# Reading the interface between a minibinder and LigD

The target is LigD, an ATP-dependent DNA ligase clustered with Ku protein, or possibly one domain of it: MLEKYRKKRDFKETPEPAPGNSKKDLDKPIFVIQKHDASTLHYDFRLEIDGVLKSWAVPKEPPSKAGIKRLAIQTEDHPLEYADFEGEIPEGHYGAGKVEIWDKGTFKLKKFEEKEIIFTLDGEKLQGGYVMIKTKFGKEGKGWLLFKKKAE

The starting design is a 94-residue minibinder: QAEREMARLVRELAERIVENAPPISPDEPVILAGFFSFDGREIMLVFQRNPDEGGRFDFYLFDERGRPMQPPYPEIYEILKRAAERLQERLARQ

Structure prediction before any mutation:
């Protein structure tokens, strides 16, 4: 489940957490959005699903209003311990740059299917209904669109 | 040599994306994407437009791991910028 995360990291030379046996409140799954100020600024959008952080790289600020569909490229699953990570990944390592939490909170998962994820965020910045839809443009289905649902 | 080869691959892919793009809705977000292989690694090229954010085509490269990457050579940036401009021109002529 976390093999790609371990393969992509050198835990002796970066401050990133190794996977562990975290106990989490399964009735209150978390989300986190981490701003990654690297050579290419992006946001890492992560949802706690099935004991891991399902993760997407979003090249622009996640949407706070309807009408904007953000490109989101799925990346490897991350351990739950990563949700609280802030710090600097040194130059010379994959993903070098500063990581800070941009938003965090809980969410309610409404639908989790191969090509569609529907959820409600309860964060400090982002609240309300959201959709992620898988597109055809990503090899192995890594390309998604992330957007806020219109209010009814 | 590496720069020239990448420029050829990027130009070919970007041209294909521009030529094969379906009619572009002025009122809806759109994504156009493709892949090329360079130096044994797959790179994804994406052009995206959101009308509610000024309506310009942005472009992105993503590495195999899904993270955004900078064009490694200035010529690549210029090729992608030109392709985005062509998409914008095509939208204006519809």
């Amino acid at each position: 489940m976390l093999e790609k995360y371990r393969k992509k990291r050198d835990f002796k030379e970066t401050p990133e957490p190794a996977p562990g046996n975290s106990k989490k409140d399964l009735d209150k799954p978390i989300f986190v959005i981490q701003k990654h100020d690297a050579s290419t600024l992006h946001y890492d959008f992560r949802l706690e699903i099935d004991g891991v952080l399902k993760s997407w790289a979003v090249p622009k600020e996640p949407p706070s209003k309807a009408g904007i569909k953000r490109l989101a490229i799925q990346t490897e699953d991350h351990p739950l311990e990563y949700a609280d990570f802030e710090g600097e990944i040194p130059e010379g390592h994959y993903g070098a740059g500063k990581v800070e939490i941009w938003d965090k909170g809980t969410f309610k998962l409404k639908k989790f299917e191969e090509k569609e994820i529907i959820f409600t965020l309860d964060g400090e910045k982002l609240q309300g209904g959201y959709v992620m839809i898988k597109t055809k443009f990503g090899k192995e289905g890594k390309g998604w669109l992330l957007f806020k649902k219109k209010a009814e | 040599q590496a720069e020239r080869e990448m420029a050829r691959l990027v130009r070919e892919l970007a041209e294909r994306i521009v030529e094969n793009a379906p009619p572009i809705s002025p009122d809806e977000p759109v994504i156009l994407a493709g892949f090329f292989s360079f130096d044994g690694r797959e790179i994804m090229l994406v052009f995206q437009r959101n009308p509610d954010e000024g309506g310009r085509f942005d472009f992105y490269l993503f590495d195999e791991r899904g993270r955004p990457m900078q064009p490694p050579y200035p010529e690549i940036y210029e090729i992608l910028k030109r392709a985005a401009e062509r998409l914008q021109e095509r939208l204006a002529r519809q």

The site on the target centres on a hydrophobic stretch formed by Pro59, Leu71, Ile73, Phe137 and Leu145. Around it lie the basic residues Lys60, Lys69, Arg70 and Lys139, with Thr40, His42 and Tyr94 along another edge. The binder meets this surface with three strands and their adjoining loops.

All structures and binding outcomes here are computed predictions, and none comes from an assay. Each candidate is built on the best design so far, the reference, and compared with it.

## 1. Position 60

With phenylalanine in place of Tyr60, the binder is predicted to perform about like the reference. On the binder's third strand, either ring rests against target Pro59, and phenylalanine also reaches target Lys60. The hydroxyl therefore seems dispensable, but removing it brings no clear advantage, and tyrosine stays.

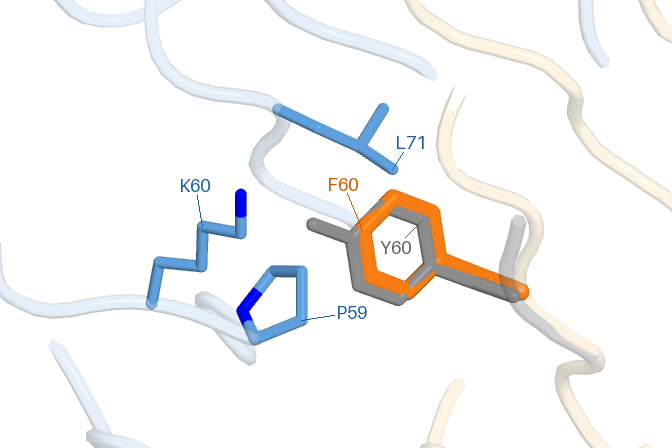
Phenylalanine (new, orange) in place of binder Tyr60 (old, gray), with target Pro59, Lys60 and Leu71 in blue. Each close-up shows one of several predicted models, with close polar atoms joined by dashes; the text goes by what most predictions agree on, which may be fewer bonds.

## 2. Position 66

With tryptophan in place of Gly66, the binder's modelled hold on the target loosens. This loop glycine only grazes target Ala57, Ile73, Gln74 and Thr75, whereas the indole lies against target Ile73, Lys139 and Lys142. Those added contacts do not explain the loss; the ring may be too bulky for the loop to settle comfortably. Glycine is kept.

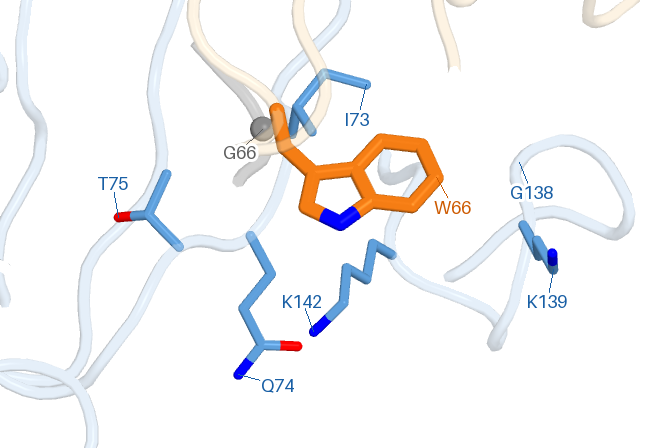
Tryptophan in place of binder Gly66, with target Ile73, Lys139, Lys142 and their neighbours.

## 3. Positions 58, 65 and 66

As for glutamate in place of Asp58, tyrosine in place of Arg65 and aspartate in place of Gly66, predicted binding is essentially unaffected. The longer acid on the third strand preserves the salt bridge to target Lys60. Tyr65 keeps the arginine's contacts with target Lys8 and Tyr94 without putting a positive charge beside that lysine, and Asp66 touches target Ile73 and pairs with target Lys142.

However, binder Gln70 loses its hydrogen bond and packing with target Ser39. Gains and losses may cancel, and the reference stands.

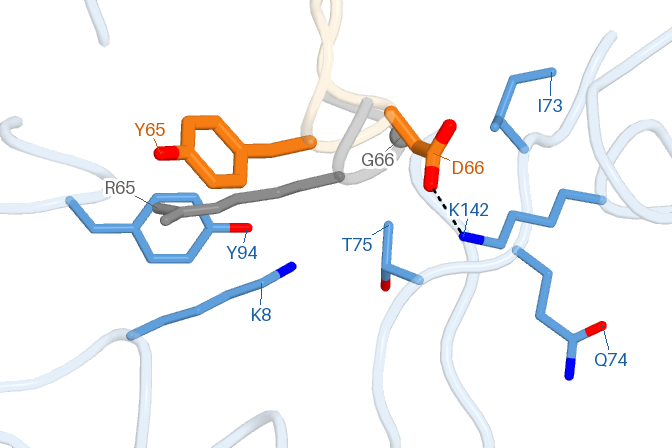
Tyrosine and aspartate in place of binder Arg65 and Gly66, with target residues including Lys8, Ile73, Tyr94 and Lys142.

## 4. Positions 42, 53 and 66

Binding after introducing lysine in place of Glu42, arginine in place of Glu53 and phenylalanine in place of Gly66 is predicted to be weaker. The two glutamates, on the second strand and the following loop, form salt bridges with target Lys139 and Arg70 respectively, and both bridges disappear. Lys42 finds target Glu140 instead, but Arg53 ends up near the like charge of target Lys60.

Phe66 leans on target Ile73, Glu140 and Lys142, while binder Asn50 loses its hydrogen bond to the backbone of target Lys69. Either charge reversal or the bulky ring could be responsible. None is retained.

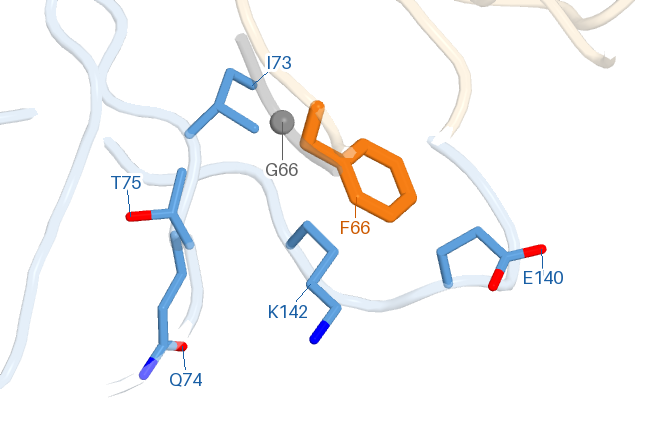
Phenylalanine in place of binder Gly66, with target Ile73, Gln74, Thr75, Glu140 and Lys142.

## 5. Position 53

With lysine in place of Glu53, the computed affinity is lower. The glutamate lies against target Ile68 and pairs with target Arg70; the lysine makes no lasting contact, and the nearby bond from binder Asn50 to the target backbone is lost again. This isolates one of the positions just changed and suggests that a positive charge is unwelcome at this basic edge. Glutamate stays.

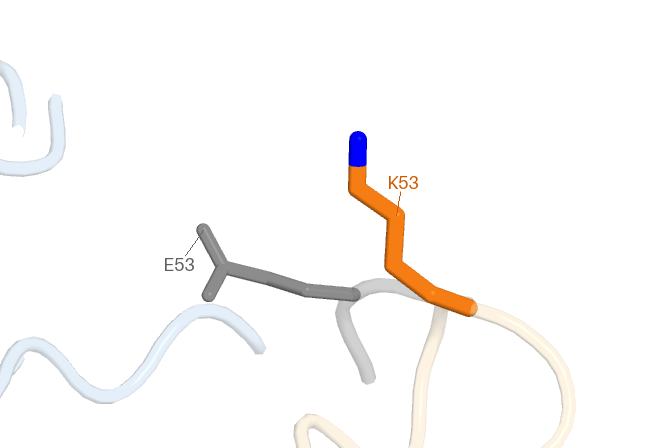
Lysine in place of binder Glu53, with the old binder superposed on the new pose and no target residue near enough to draw.

## 6. Position 44

With leucine in place of Met44, predicted binding is largely preserved. From the second strand, methionine reaches target Ile73 and Phe137, while the shorter, branched leucine only brushes these and Gly138. The position appears to tolerate a looser hydrophobic fit, although methionine remains in the reference.

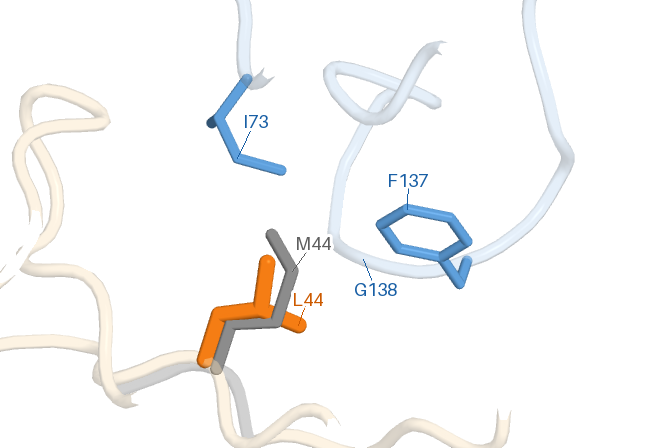
Leucine in place of binder Met44, with target Ile73, Phe137 and Gly138.

## 7. Positions 35, 42 and 48

Given methionine in place of Phe35, phenylalanine in place of Glu42 and glutamate in place of Gln48, the binder is predicted to underperform the reference. On the first strand, Met35 touches target Gly138 and Lys139 but gives up the ring's contact with target Phe137. Phe42 finds no steady partner, so the bridge to target Lys139 goes.

On the second strand, Glu48 hydrogen-bonds to the target backbone at Leu71 instead of Lys69, plausibly because a carboxylate cannot donate a hydrogen bond as the amide does. These effects cannot be separated, and all three substitutions are dropped.

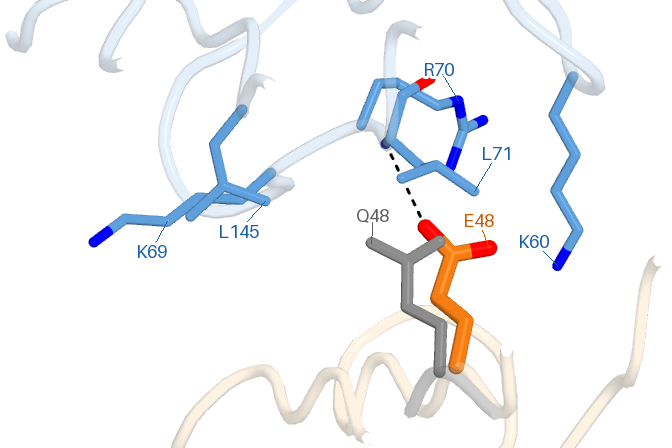
Glutamate in place of binder Gln48, with target Lys60, Lys69, Arg70, Leu71 and Leu145.

## 8. Positions 46, 62 and 65

With isoleucine in place of Val46, methionine in place of Phe62 and histidine in place of Arg65, the predicted hold slackens. Ile46, on the second strand, still meets target Leu71, and His65 still meets target Lys8 and Tyr94. The clearest difference is on the third strand, where Phe62 spans target Pro59, Leu71 and Ile73 but methionine misses Leu71. A broad ring may cover this patch better than a flexible chain, though that change is not isolated. The reference is unchanged.

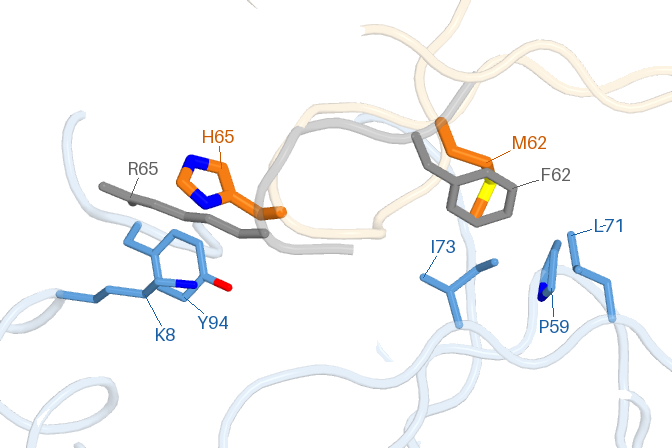
Histidine and methionine in place of binder Arg65 and Phe62, with target Lys8, Pro59, Leu71, Ile73 and Tyr94.

## 9. Positions 26, 31 and 70

For valine in place of Pro26, valine in place of Ile31 and alanine in place of Gln70, predicted binding improves. Loop position 26 has no persistent target contact before or after. Val31, on the first strand, keeps target Phe137 but lets go of Leu145. In its loop, Ala70 gives up the glutamine's contacts with target Ser39 while retaining the backbone hydrogen bond to target Thr40.

Binder Tyr60 gains target Leu71, but it also does so in candidates predicted to be weaker, so the contacts do not account for the improvement. No single substitution can take the credit, and all three enter the new reference.

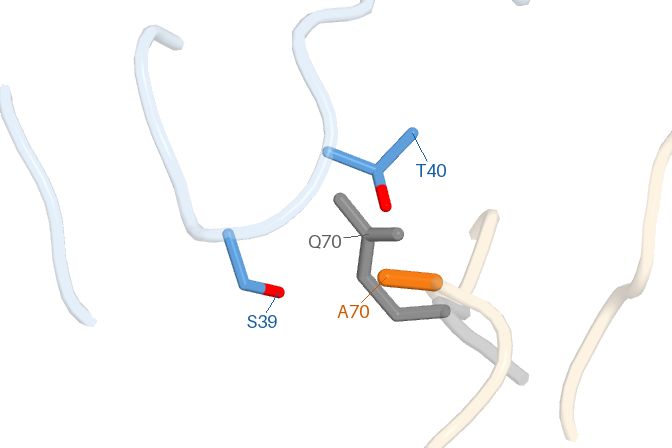
Alanine in place of binder Gln70, with target Ser39 and Thr40.

## 10. Position 66

Modelled binding with asparagine in place of Gly66 is about the same. Asparagine turns a glancing contact with target Ile73 into real packing, and binder Glu53 and Tyr60 pick up target Lys60. Together with the earlier aspartate and the two aromatics, this suggests that the position accepts modest polar side chains more readily than large rings. Glycine stays.

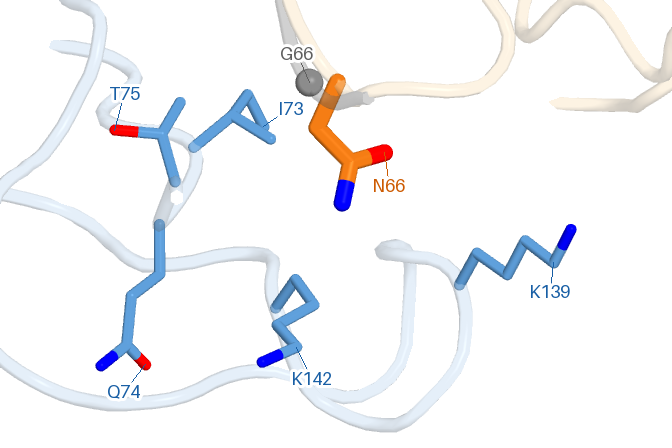
Asparagine in place of binder Gly66, with target Ile73, Gln74, Thr75, Lys139 and Lys142.

## 11. Position 29

With histidine in place of Pro29, the predicted affinity is higher. In the loop before the first strand, proline touches only target Lys69; histidine keeps that contact and extends to target Leu145, which position 31 no longer reaches. The imidazole probably helps by covering this edge of the hydrophobic patch.

Elsewhere, binder Tyr60 gains target Lys60, binder Pro68 trades target Thr40 for Pro59, and binder Asp52 eases away from target Gly67. This candidate becomes the reference.

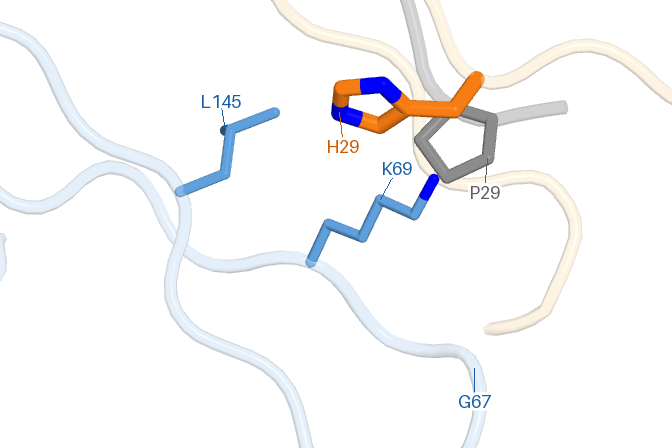
Histidine in place of binder Pro29, with target Gly67, Lys69 and Leu145.

## 12. Positions 52, 62 and 65

With leucine in place of Asp52, alanine in place of Phe62 and lysine in place of Arg65, predicted binding is severely impaired. The complex cannot be modelled with confidence, so only the old contacts are informative. Asp52, in a loop, merely skims target Gly67 and Ile68, while Arg65 in this reference pairs with target Glu76 and lies against target Tyr94. Removing the Phe62 ring from target Pro59, Leu71 and Ile73 is the likeliest cause, though the others may contribute. Nothing carries forward.

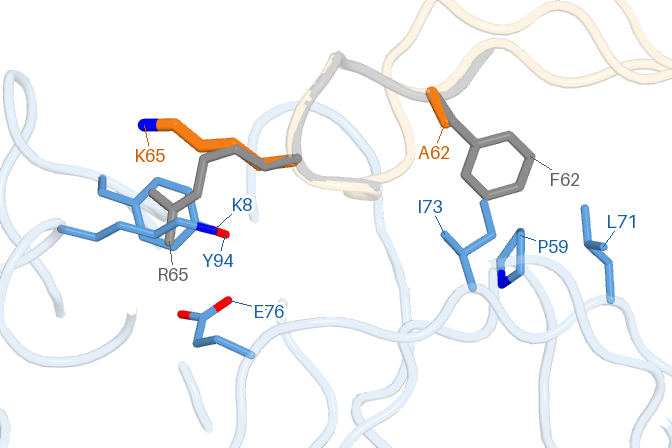
Lysine and alanine in place of binder Arg65 and Phe62, with target residues including Pro59, Leu71, Ile73, Glu76 and Tyr94.

## 13. Positions 48, 63 and 67

Carrying leucine in place of Gln48, isoleucine in place of Asp63 and glutamine in place of Arg67, the binder is predicted to fall far short of the reference. Leu48 still touches target Leu71 but cannot hydrogen-bond to the backbone of target Lys69. In the loop, Ile63 loses both the aspartate's hydrogen bond and its packing with target Tyr94. Gln67 keeps the arginine's contact with that tyrosine, but binder Arg65 leaves it and approaches the like charge of target Lys142.

Binder His29 and Met44 also lose target Leu145 and Phe137 respectively. Removing polar anchors at separate edges may unsettle the whole interface, and the reference is kept.

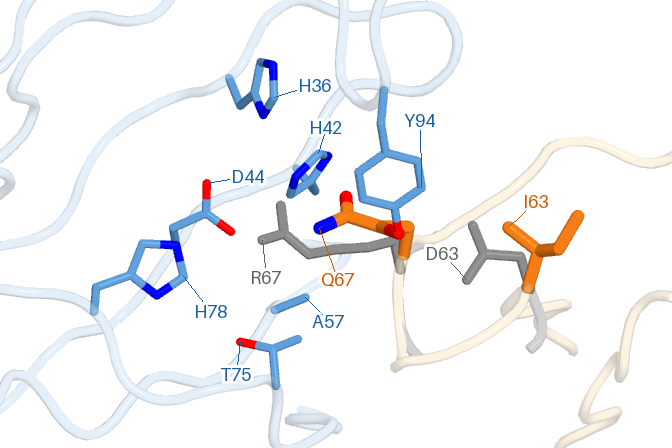
Glutamine and isoleucine in place of binder Arg67 and Asp63, with target residues including His36, His42, Thr75 and Tyr94.

## 14. Position 68

With histidine in place of Pro68, the modelled hold loosens sharply. This loop proline nestles against target His42 and Pro59. Histidine keeps both, adds target Thr40 and hydrogen-bonds to the backbone of target Leu41, although binder Met44 loses target Phe137. The local contacts alone do not explain so large a drop. Proline's compact ring and constrained backbone may be what seat the loop, and it stays.

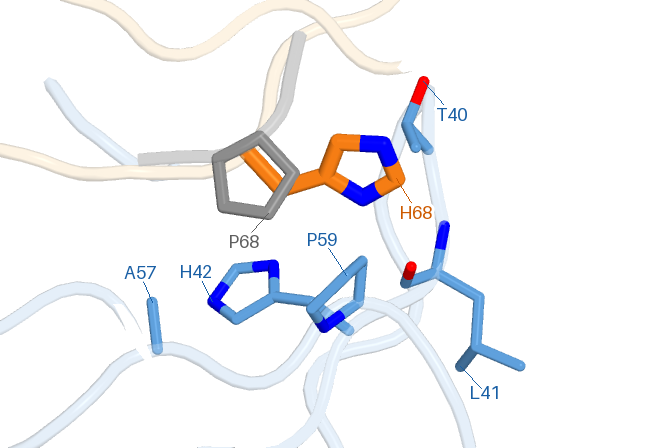
Histidine in place of binder Pro68, with target Thr40, Leu41, His42, Ala57 and Pro59.

## 15. Positions 62, 65 and 68

As for methionine in place of Phe62, methionine in place of Arg65 and threonine in place of Pro68, predicted binding suffers badly. No reliable arrangement of the complex emerges. The candidate removes the ring over target Leu71 and Ile73, the charge that pairs with target Glu76 and the proline against target His42. The result fits the earlier losses involving positions 62 and 68 without apportioning blame, and all three substitutions are discarded.

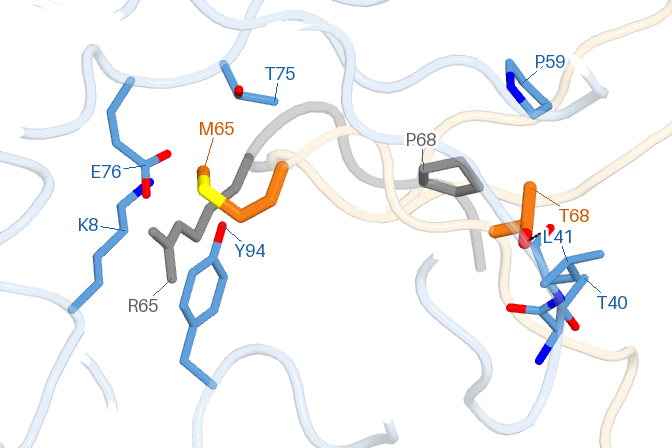
Threonine and methionine in place of binder Pro68 and Arg65, with target residues including Thr40, Pro59, Glu76 and Tyr94.

## 16. Positions 42, 53 and 68

Binding with serine in place of Glu42, glutamine in place of Glu53 and leucine in place of Pro68 is predicted to be much weaker. Ser42 and Gln53 still reach target Lys139 and Arg70 respectively, but hydrogen bonds replace the salt bridges. Leu68, like histidine before it, adds target Thr40 to the proline's contacts, while binder Gln48 loses target Leu71 and binder Tyr60 loses target Lys60. The missing charges and the missing proline could each contribute, and the reference stands.

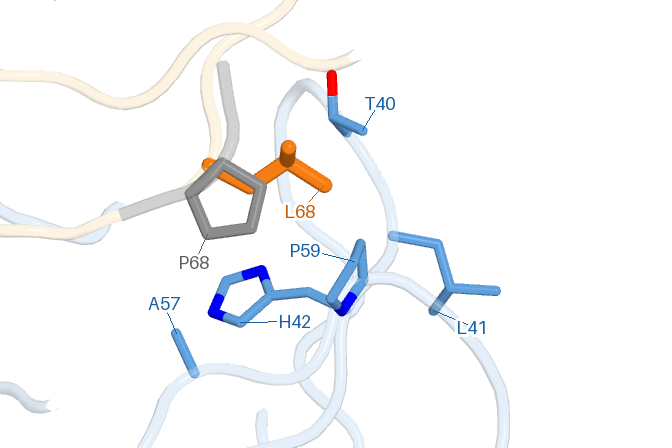
Leucine in place of binder Pro68, with target Thr40, Leu41, His42, Ala57 and Pro59.

## The final design

The best design is candidate 11, with valine in place of Pro26, histidine in place of Pro29, valine in place of Ile31 and alanine in place of Gln70. It is predicted to bind far better than the start, through a confidently modelled interface.

Its sequence is: QAEREMARLVRELAERIVENAPPISVDEHVVLAGFFSFDGREIMLVFQRNPDEGGRFDFYLFDERGRPMAPPYPEIYEILKRAAERLQERLARQ

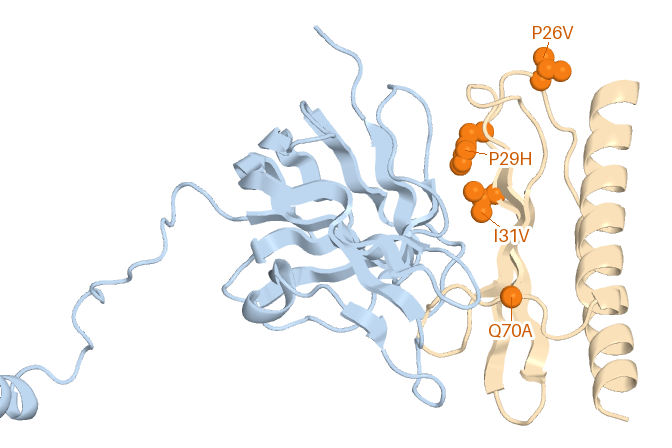
The final complex, with the target in pale blue, the binder in pale orange and the side chains that differ from the start as orange spheres.

## What this target wants from a binder

The predictions favor a hydrophobic strand face over target Pro59, Leu71, Ile73 and Phe137. Binder Val31, Ala33, Met44, Val46, Tyr60 and Phe62 supply it, with Phe35 alongside at target Gly138 and Lys139. Leucine at 44 and phenylalanine at 60 are tolerated, whereas every candidate lacking the ring at 62 fares worse, always with other substitutions present. Histidine at binder position 29 usefully extends the coverage to target Leu145.

Around that face, they favor acids at binder positions 42, 53 and 58, opposite target Lys139, Arg70 and Lys60. The amides of binder Gln48 and Asn50 hold the backbone of target Lys69, and binder Asp63 hydrogen-bonds to target Tyr94, flanked by binder Arg65 and Arg67. Proline is preferred at binder position 68, against target His42 and Pro59, while alanine suffices at 70, where the bond to target Thr40 comes from the backbone.

The clearest things to avoid in the binder are a positive charge at 53, a large aromatic at 66 and replacement of Pro68. Trading the polar anchors at 42, 48 and 63 for hydrophobic side chains also looks unfavorable, though it is seen only in combinations. At positions 66 and 68 especially, a side chain that touches more of the target can still give weaker predicted binding.